# Designing a minibinder against a Sel1 repeat protein

The target is a Sel1 repeat family protein, or possibly one domain of it, from a Gammaproteobacteria bacterium. The site spans several helices and nearby loops, mixing tyrosines, asparagines, aliphatic side chains and a few charges.

Target sequence: MSAVAAPEQQVTVDLAGLQRNAQAGDRMAQYNLGVLCETGRHGVPMDKAEAVRWYRKSAEQGYENAQYNLGVLYLRGEGVEENREAALHWLGLAADQLNPAAISALEKLGVQKPDPDGE

Starting binder, 77 residues: SPREAFRREAKDGSPQAERLYADAQDLLRQFRETDSPSDKALAKMLASILLDELGKAVGDVAPLRDYKTFIERATAQ

This is the structural model for those sequences.
Amino acid sequence: MSAVAAPEQQVTVDLAGLQRNAQAGDRMAQYNLGVLCETGRHGVPMDKAEAVRWYRKSAEQGYENAQYNLGVLYLRGEGVEENREAALHWLGLAADQLNPAAISALEKLGVQKPDPDGE
Amino acid sequence: SPREAFRREAKDGSPQAERLYADAQDLLRQFRETDSPSDKALAKMLASILLDELGKAVGDVAPLRDYKTFIERATAQ
């Protein structure tokens, strides 16, 4: 009868929904699930390789922060074998979308004004 | 603004801090853009996780406290 007239509105995180949306191809859900997998909180085991797989799916759909994260993970060899060419590919795509962090990362790597002597 | 000040400080801190800041900014955008209470709760949870990780990376600085205050206000009852 009562439509919860007195109680506080309680909003909980729908982790099952997140997973379903990511599996259905929602690129934002894929990015969010990647973040969660990478940090390993709230009952989700930390699994950096799984995070990379979710970031890749999101990045392939053009999600700029997934492209940025995937690029950084390739630079650092986290969850995936270190690969500078792959890193530059994904960082470049994020920078093409004007992602500020990706632009900064490319500047620090010397892209567009290469400095091969310091390597 | 506190966001701009933190972004500048994060860029001067470490590459890890820059990435965590970029992730937090995206989650704040998601929080503002969704009408779904469950999606808002998810964005808040992920932002809180990232701010904890950022605090481990850069320590307790004023711009980080400003972001923590934002999260608390977004969850205020």

Nothing here is measured in a lab: both the structures and the effects on binding are computational predictions. Each design is made from the best design so far, and its substitutions carry forward only if it improves on that design.

Design 1. R29L+S38D+E53D replaces three polar binder residues. Arg29 hydrogen-bonds to target Tyr63 and Ser38 to the backbone of target Asp14, while Glu53 forms a salt bridge with target Arg41. The combination is expected to reduce affinity greatly. No reliable bound structure emerges, so the loss cannot be traced to any one contact.

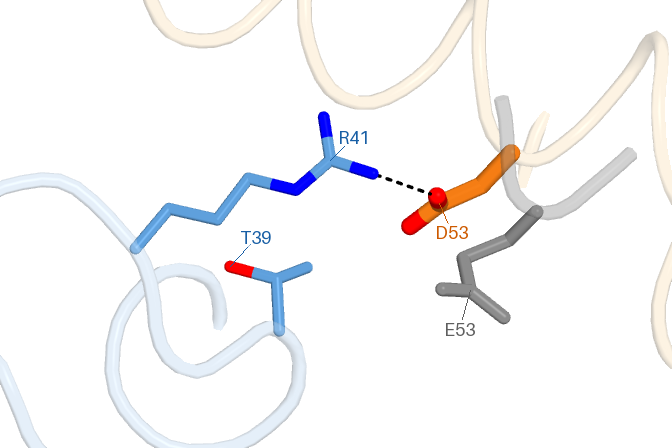
E53D near target Thr39 and Arg41, with the old side chain in gray, the new one in orange and target residues in blue. The close-ups each come from a single predicted structure, whose polar contacts are dashed; the text goes by what most predictions agree on, which may be fewer bonds.

Design 2. R19E reverses the charge of binder Arg19, which pairs with target Glu38, lies against target Tyr68, Asn69 and Val72, and hydrogen-bonds to that asparagine. A large reduction in affinity is expected. The complex cannot be modelled with confidence, but glutamate would plausibly repel Glu38 and cover less of this surface.

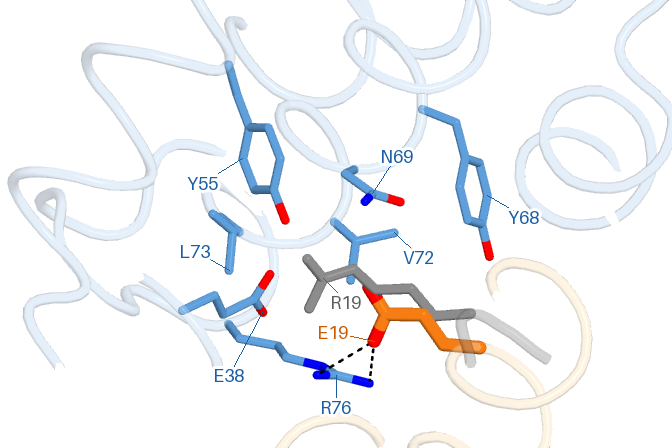
R19E among target residues including Glu38, Tyr68, Asn69 and Val72.

Design 3. D23N neutralizes binder Asp23, a hydrogen-bond partner of target Tyr31 and Asn69. This is expected to enhance affinity, and it carries forward. Asn23 keeps both bonds, perhaps with a smaller cost for shedding water than a charged group pays.

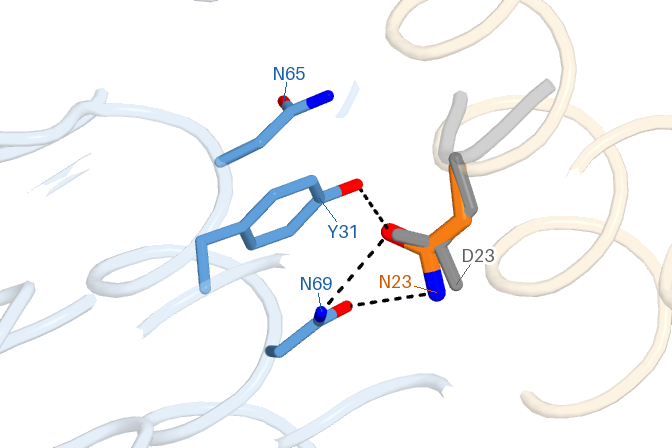
D23N with target Tyr31, Asn65 and Asn69.

Design 4. P37A removes a binder proline that rests on target Val11. Predicted affinity is essentially unchanged. Ala37 makes no lasting contact, suggesting that this interaction contributes little.

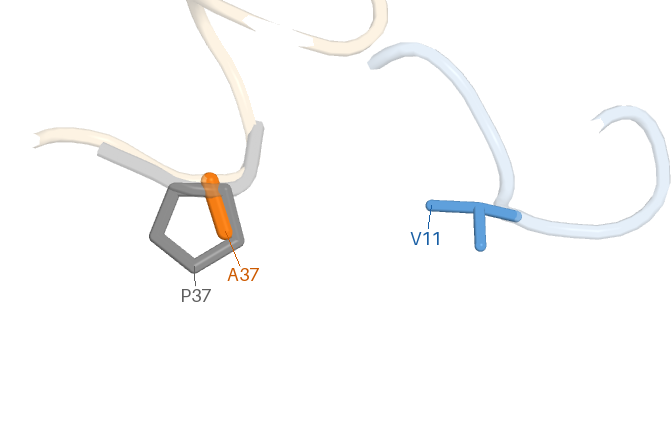
P37A beside target Val11.

Design 5. R7E+D26E+L46I alters binder Arg7, which grazes target Ser104, and Leu46, which sits on target Asn32 and Leu36. It also lengthens binder Asp26, which meets target Tyr31, Tyr63 and Asn65 and hydrogen-bonds to Tyr63. Affinity is expected to hold level. Glu7 loses touch with the target, Glu26 keeps the old contacts and Ile46 adds target Val35, while binder Ala22 loses a backbone bond to Asn65. Small gains and losses may cancel.

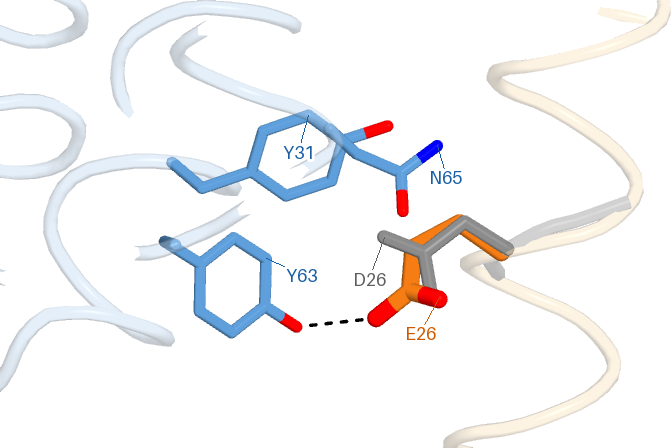
D26E with target Tyr31, Tyr63 and Asn65.

Design 6. P15I+D26V+S48E changes the same Asp26, along with binder Pro15, which brushes target Tyr68 and Arg76, and Ser48, which has no stable partner. The trio is expected to enhance affinity and joins D23N in the best design so far. Ile15 leans on target Val72, and binder Gln16 reaches Arg76. Val26 stays against target Tyr31 and Asn65, though the binder's hydrogen bonds to target Tyr63 disappear. Glu48 remains unengaged. Added nonpolar contact may explain the gain, but no single substitution can take the credit.

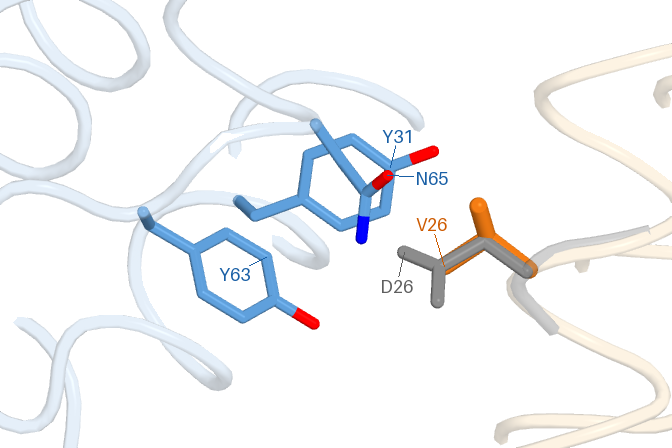
D26V with target Tyr31, Tyr63 and Asn65.

Design 7. E9F+R29Q+E33A replaces binder Arg29, now only skimming target Asn65, and two glutamates without regular target contacts. Little change in affinity is expected. None of the new side chains engages the target, which probably explains the indifference.

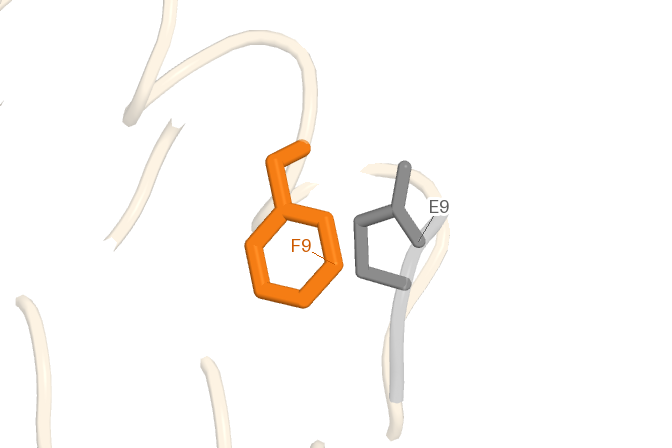
E9F, with the old binder laid onto the new pose and no target residue near enough to draw.

Design 8. F70Y adds a hydroxyl to Phe70, off the interface in the binder's fourth helix. The predicted affinity stays about the same. Tyr70 likewise finds no partner on the target.

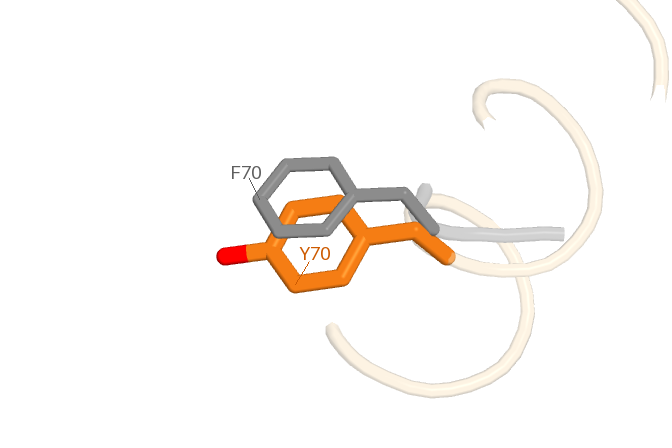
F70Y, with no target residue close enough to show.

Design 9. N23H puts a ring in place of binder Asn23, which hydrogen-bonds to target Tyr31 and Asn69. It is expected to reduce affinity. His23 retains both bonds and presses against those residues and target Tyr55, so the contacts alone do not explain the loss. The ring may be too bulky here.

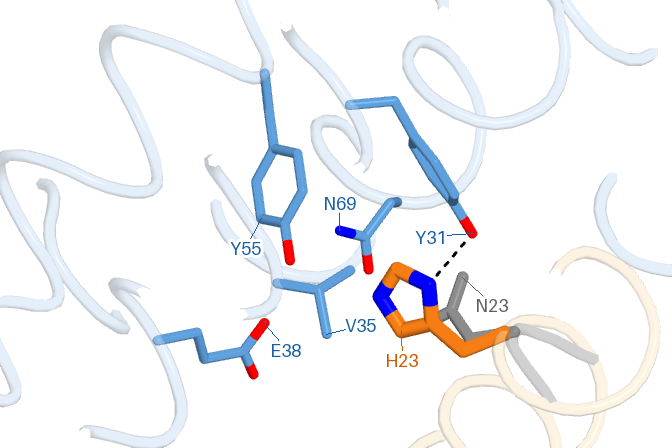
N23H among target residues including Tyr31, Tyr55 and Asn69.

Design 10. I15F+R19Y+N23L changes binder Ile15, on target Val72, Arg19, paired with target Glu38, and Asn23, bonded to target Tyr31 and Asn69. Reduced affinity is expected. Phe15 shifts to target Leu75, Ala105, Lys108 and Leu109. Tyr19 offers Glu38 a hydrogen bond in place of the salt bridge, and Leu23 touches Asn69 but forms neither of the old bonds. The lost polar interactions probably outweigh the new packing.

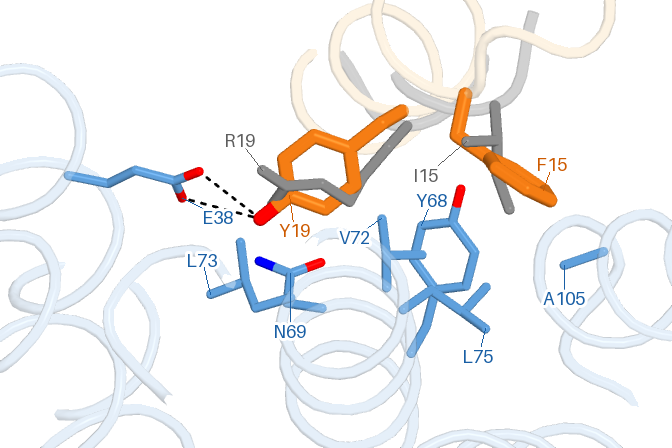
R19Y and I15F with target residues including Glu38, Tyr68, Val72 and Leu75.

Design 11. A41G+L46M+D52E alters three residues in the binder's third helix. Ala41 lightly touches the target loop from Val11 to Val13, Leu46 now covers target Asn32, Val35 and Leu36, and Asp52 pairs with target Arg41. Together they are expected to reduce affinity. Contacts at these positions hardly change, though binder Leu27 leaves target Tyr31. Glycine may loosen the helix, or the longer side chains may cost more to hold still.

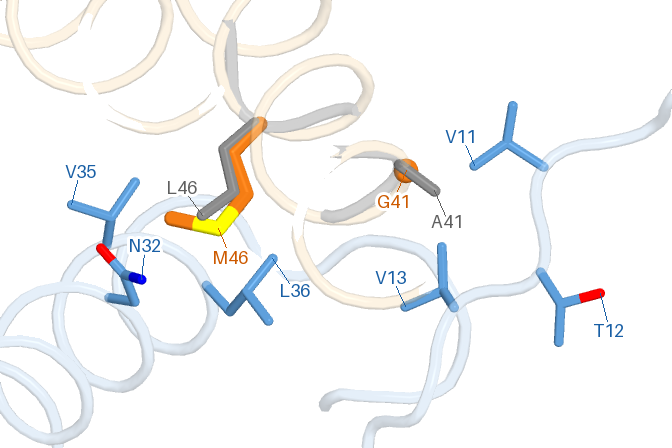
L46M and A41G with target Val11, Thr12, Val13, Asn32, Val35 and Leu36.

Design 12. R29I+L46F+I49E revisits binder Arg29, near target Asn65, and Leu46, on target Asn32, Val35 and Leu36. It also changes Ile49, which lies across target Thr39, Arg41 and His42. This is expected to reduce affinity sharply. Ile29 makes no consistent contact, Phe46 trades Val35 for target Leu18, and Glu49 hydrogen-bonds to His42 but leaves Thr39. Crowding at 46 and a partly buried charge at 49 are both plausible causes.

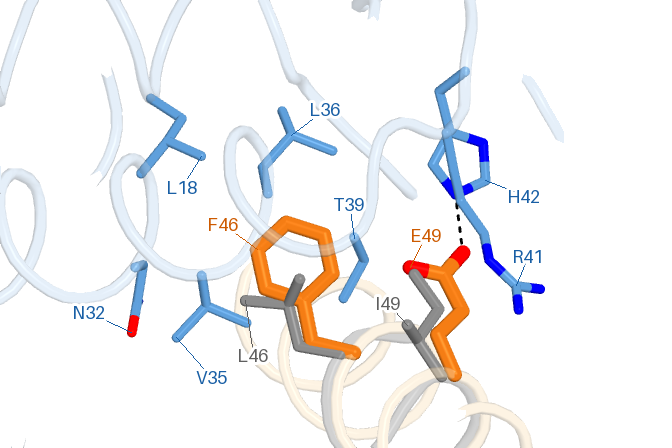
L46F and I49E with target residues including Leu18, Val35, Thr39 and His42.

Design 13. L27F+R29Y+L50K replaces the binder's peripheral Arg29, plus Leu27, on target Tyr31, and Leu50, on target Val35. No appreciable shift in affinity is predicted. Phe27 reaches both Tyr31 and Val35, Tyr29 finds no partner, and Lys50 only grazes target Val35, Glu38 and Thr39. The larger ring at 27 may make up for the packing lost at 50.

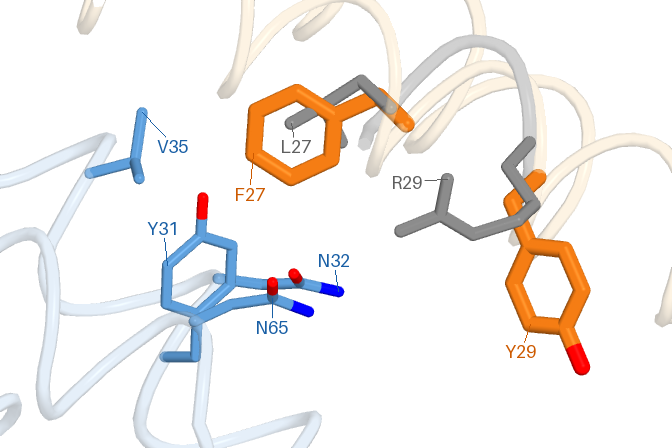
L27F and R29Y with target Tyr31, Asn32, Val35 and Asn65.

Design 14. V26T swaps a methyl for a hydroxyl on binder Val26, which touches target Tyr31 and Asn65. Affinity is expected to remain similar. Thr26 keeps both contacts and hydrogen-bonds to Asn65, a gain that may merely repay lost bonds to water.

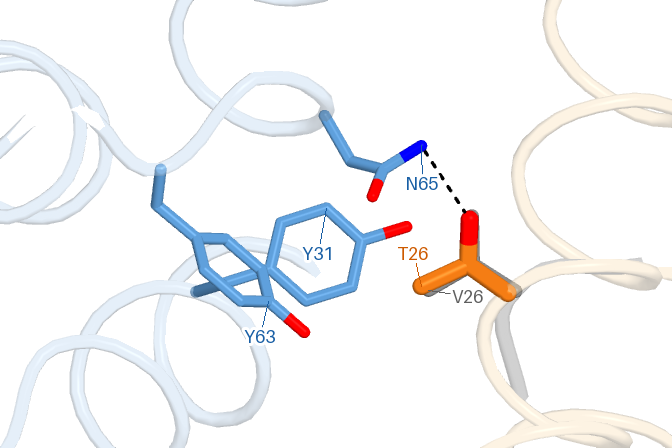
V26T with target Tyr31, Tyr63 and Asn65.

Design 15. S38H enlarges binder Ser38, which bonds to the backbone of target Asp14. The predicted effect on affinity is neutral. His38 lies against target Val11 and Asp14 and bonds to the backbone of target Thr12 instead, so this loop seems to accept either arrangement.

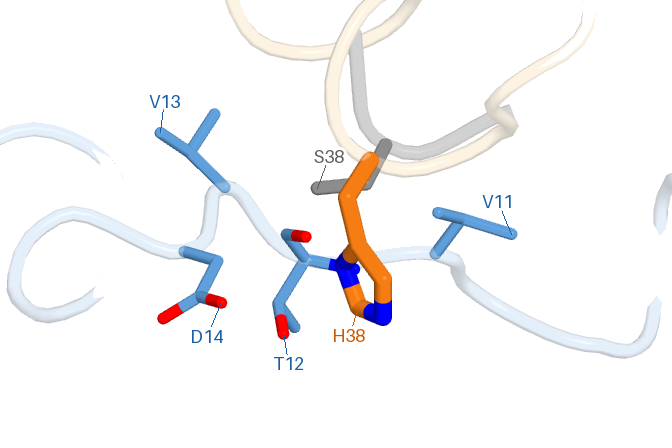
S38H beside target Val11, Thr12, Val13 and Asp14.

Design 16. L42F places an aromatic ring where binder Leu42 meets target Val13 and Leu18. The substitution is expected to reduce affinity. Phe42 keeps those partners, but binder Ser38 loses its bond to the target loop, and binder Phe6 and Glu9 gain contacts elsewhere. The extra bulk may tip the binder into a poorer fit.

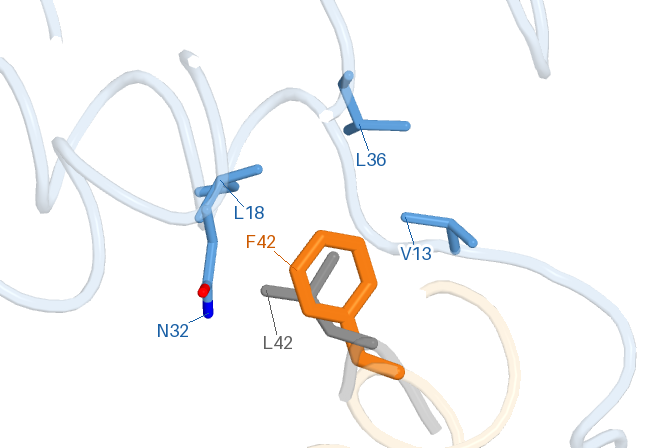
L42F with target Val13, Leu18, Asn32 and Leu36.

The best overall is design 6, which carries P15I+D23N+D26V+S48E. Its interface is modelled with confidence, and its predicted affinity is far above that of the starting binder.

Final sequence: SPREAFRREAKDGSIQAERLYANAQVLLRQFRETDSPSDKALAKMLAEILLDELGKAVGDVAPLRDYKTFIERATAQ

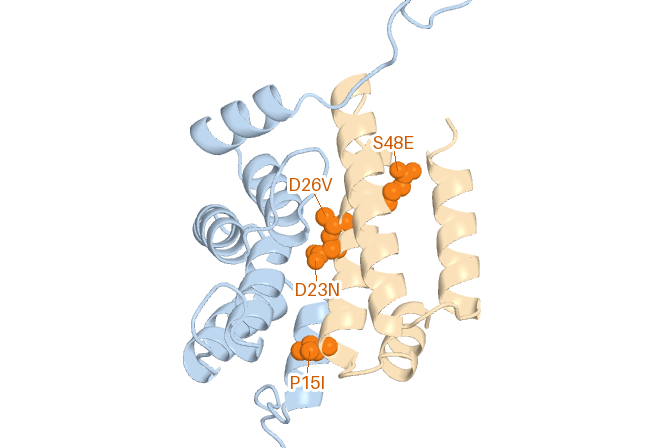
The final complex, with the target in pale blue, the binder in pale orange and side chains that differ from the start as orange spheres.

The predictions favor a binder that meets this target with its second and third helices. On the second, they favor arginine at 19, opposite target Glu38, and a compact, neutral hydrogen-bonding residue at 23, where asparagine outperforms aspartate and histidine. Binder Ile15 and Val26 add nonpolar contact, though their benefit appears only as part of a group, and threonine serves about as well at 26.

On the third helix, the favored pattern is aliphatic side chains at 42, 46 and 49, with Asp52 facing target Arg41. Binder positions 29, 37, 38 and 70 tolerate at least some change. The predictions argue against an acid at 19 and phenylalanine at 42. Less certainly, since these appear only in combinations, they also disfavor glycine at 41, phenylalanine at 46 and glutamate at 49.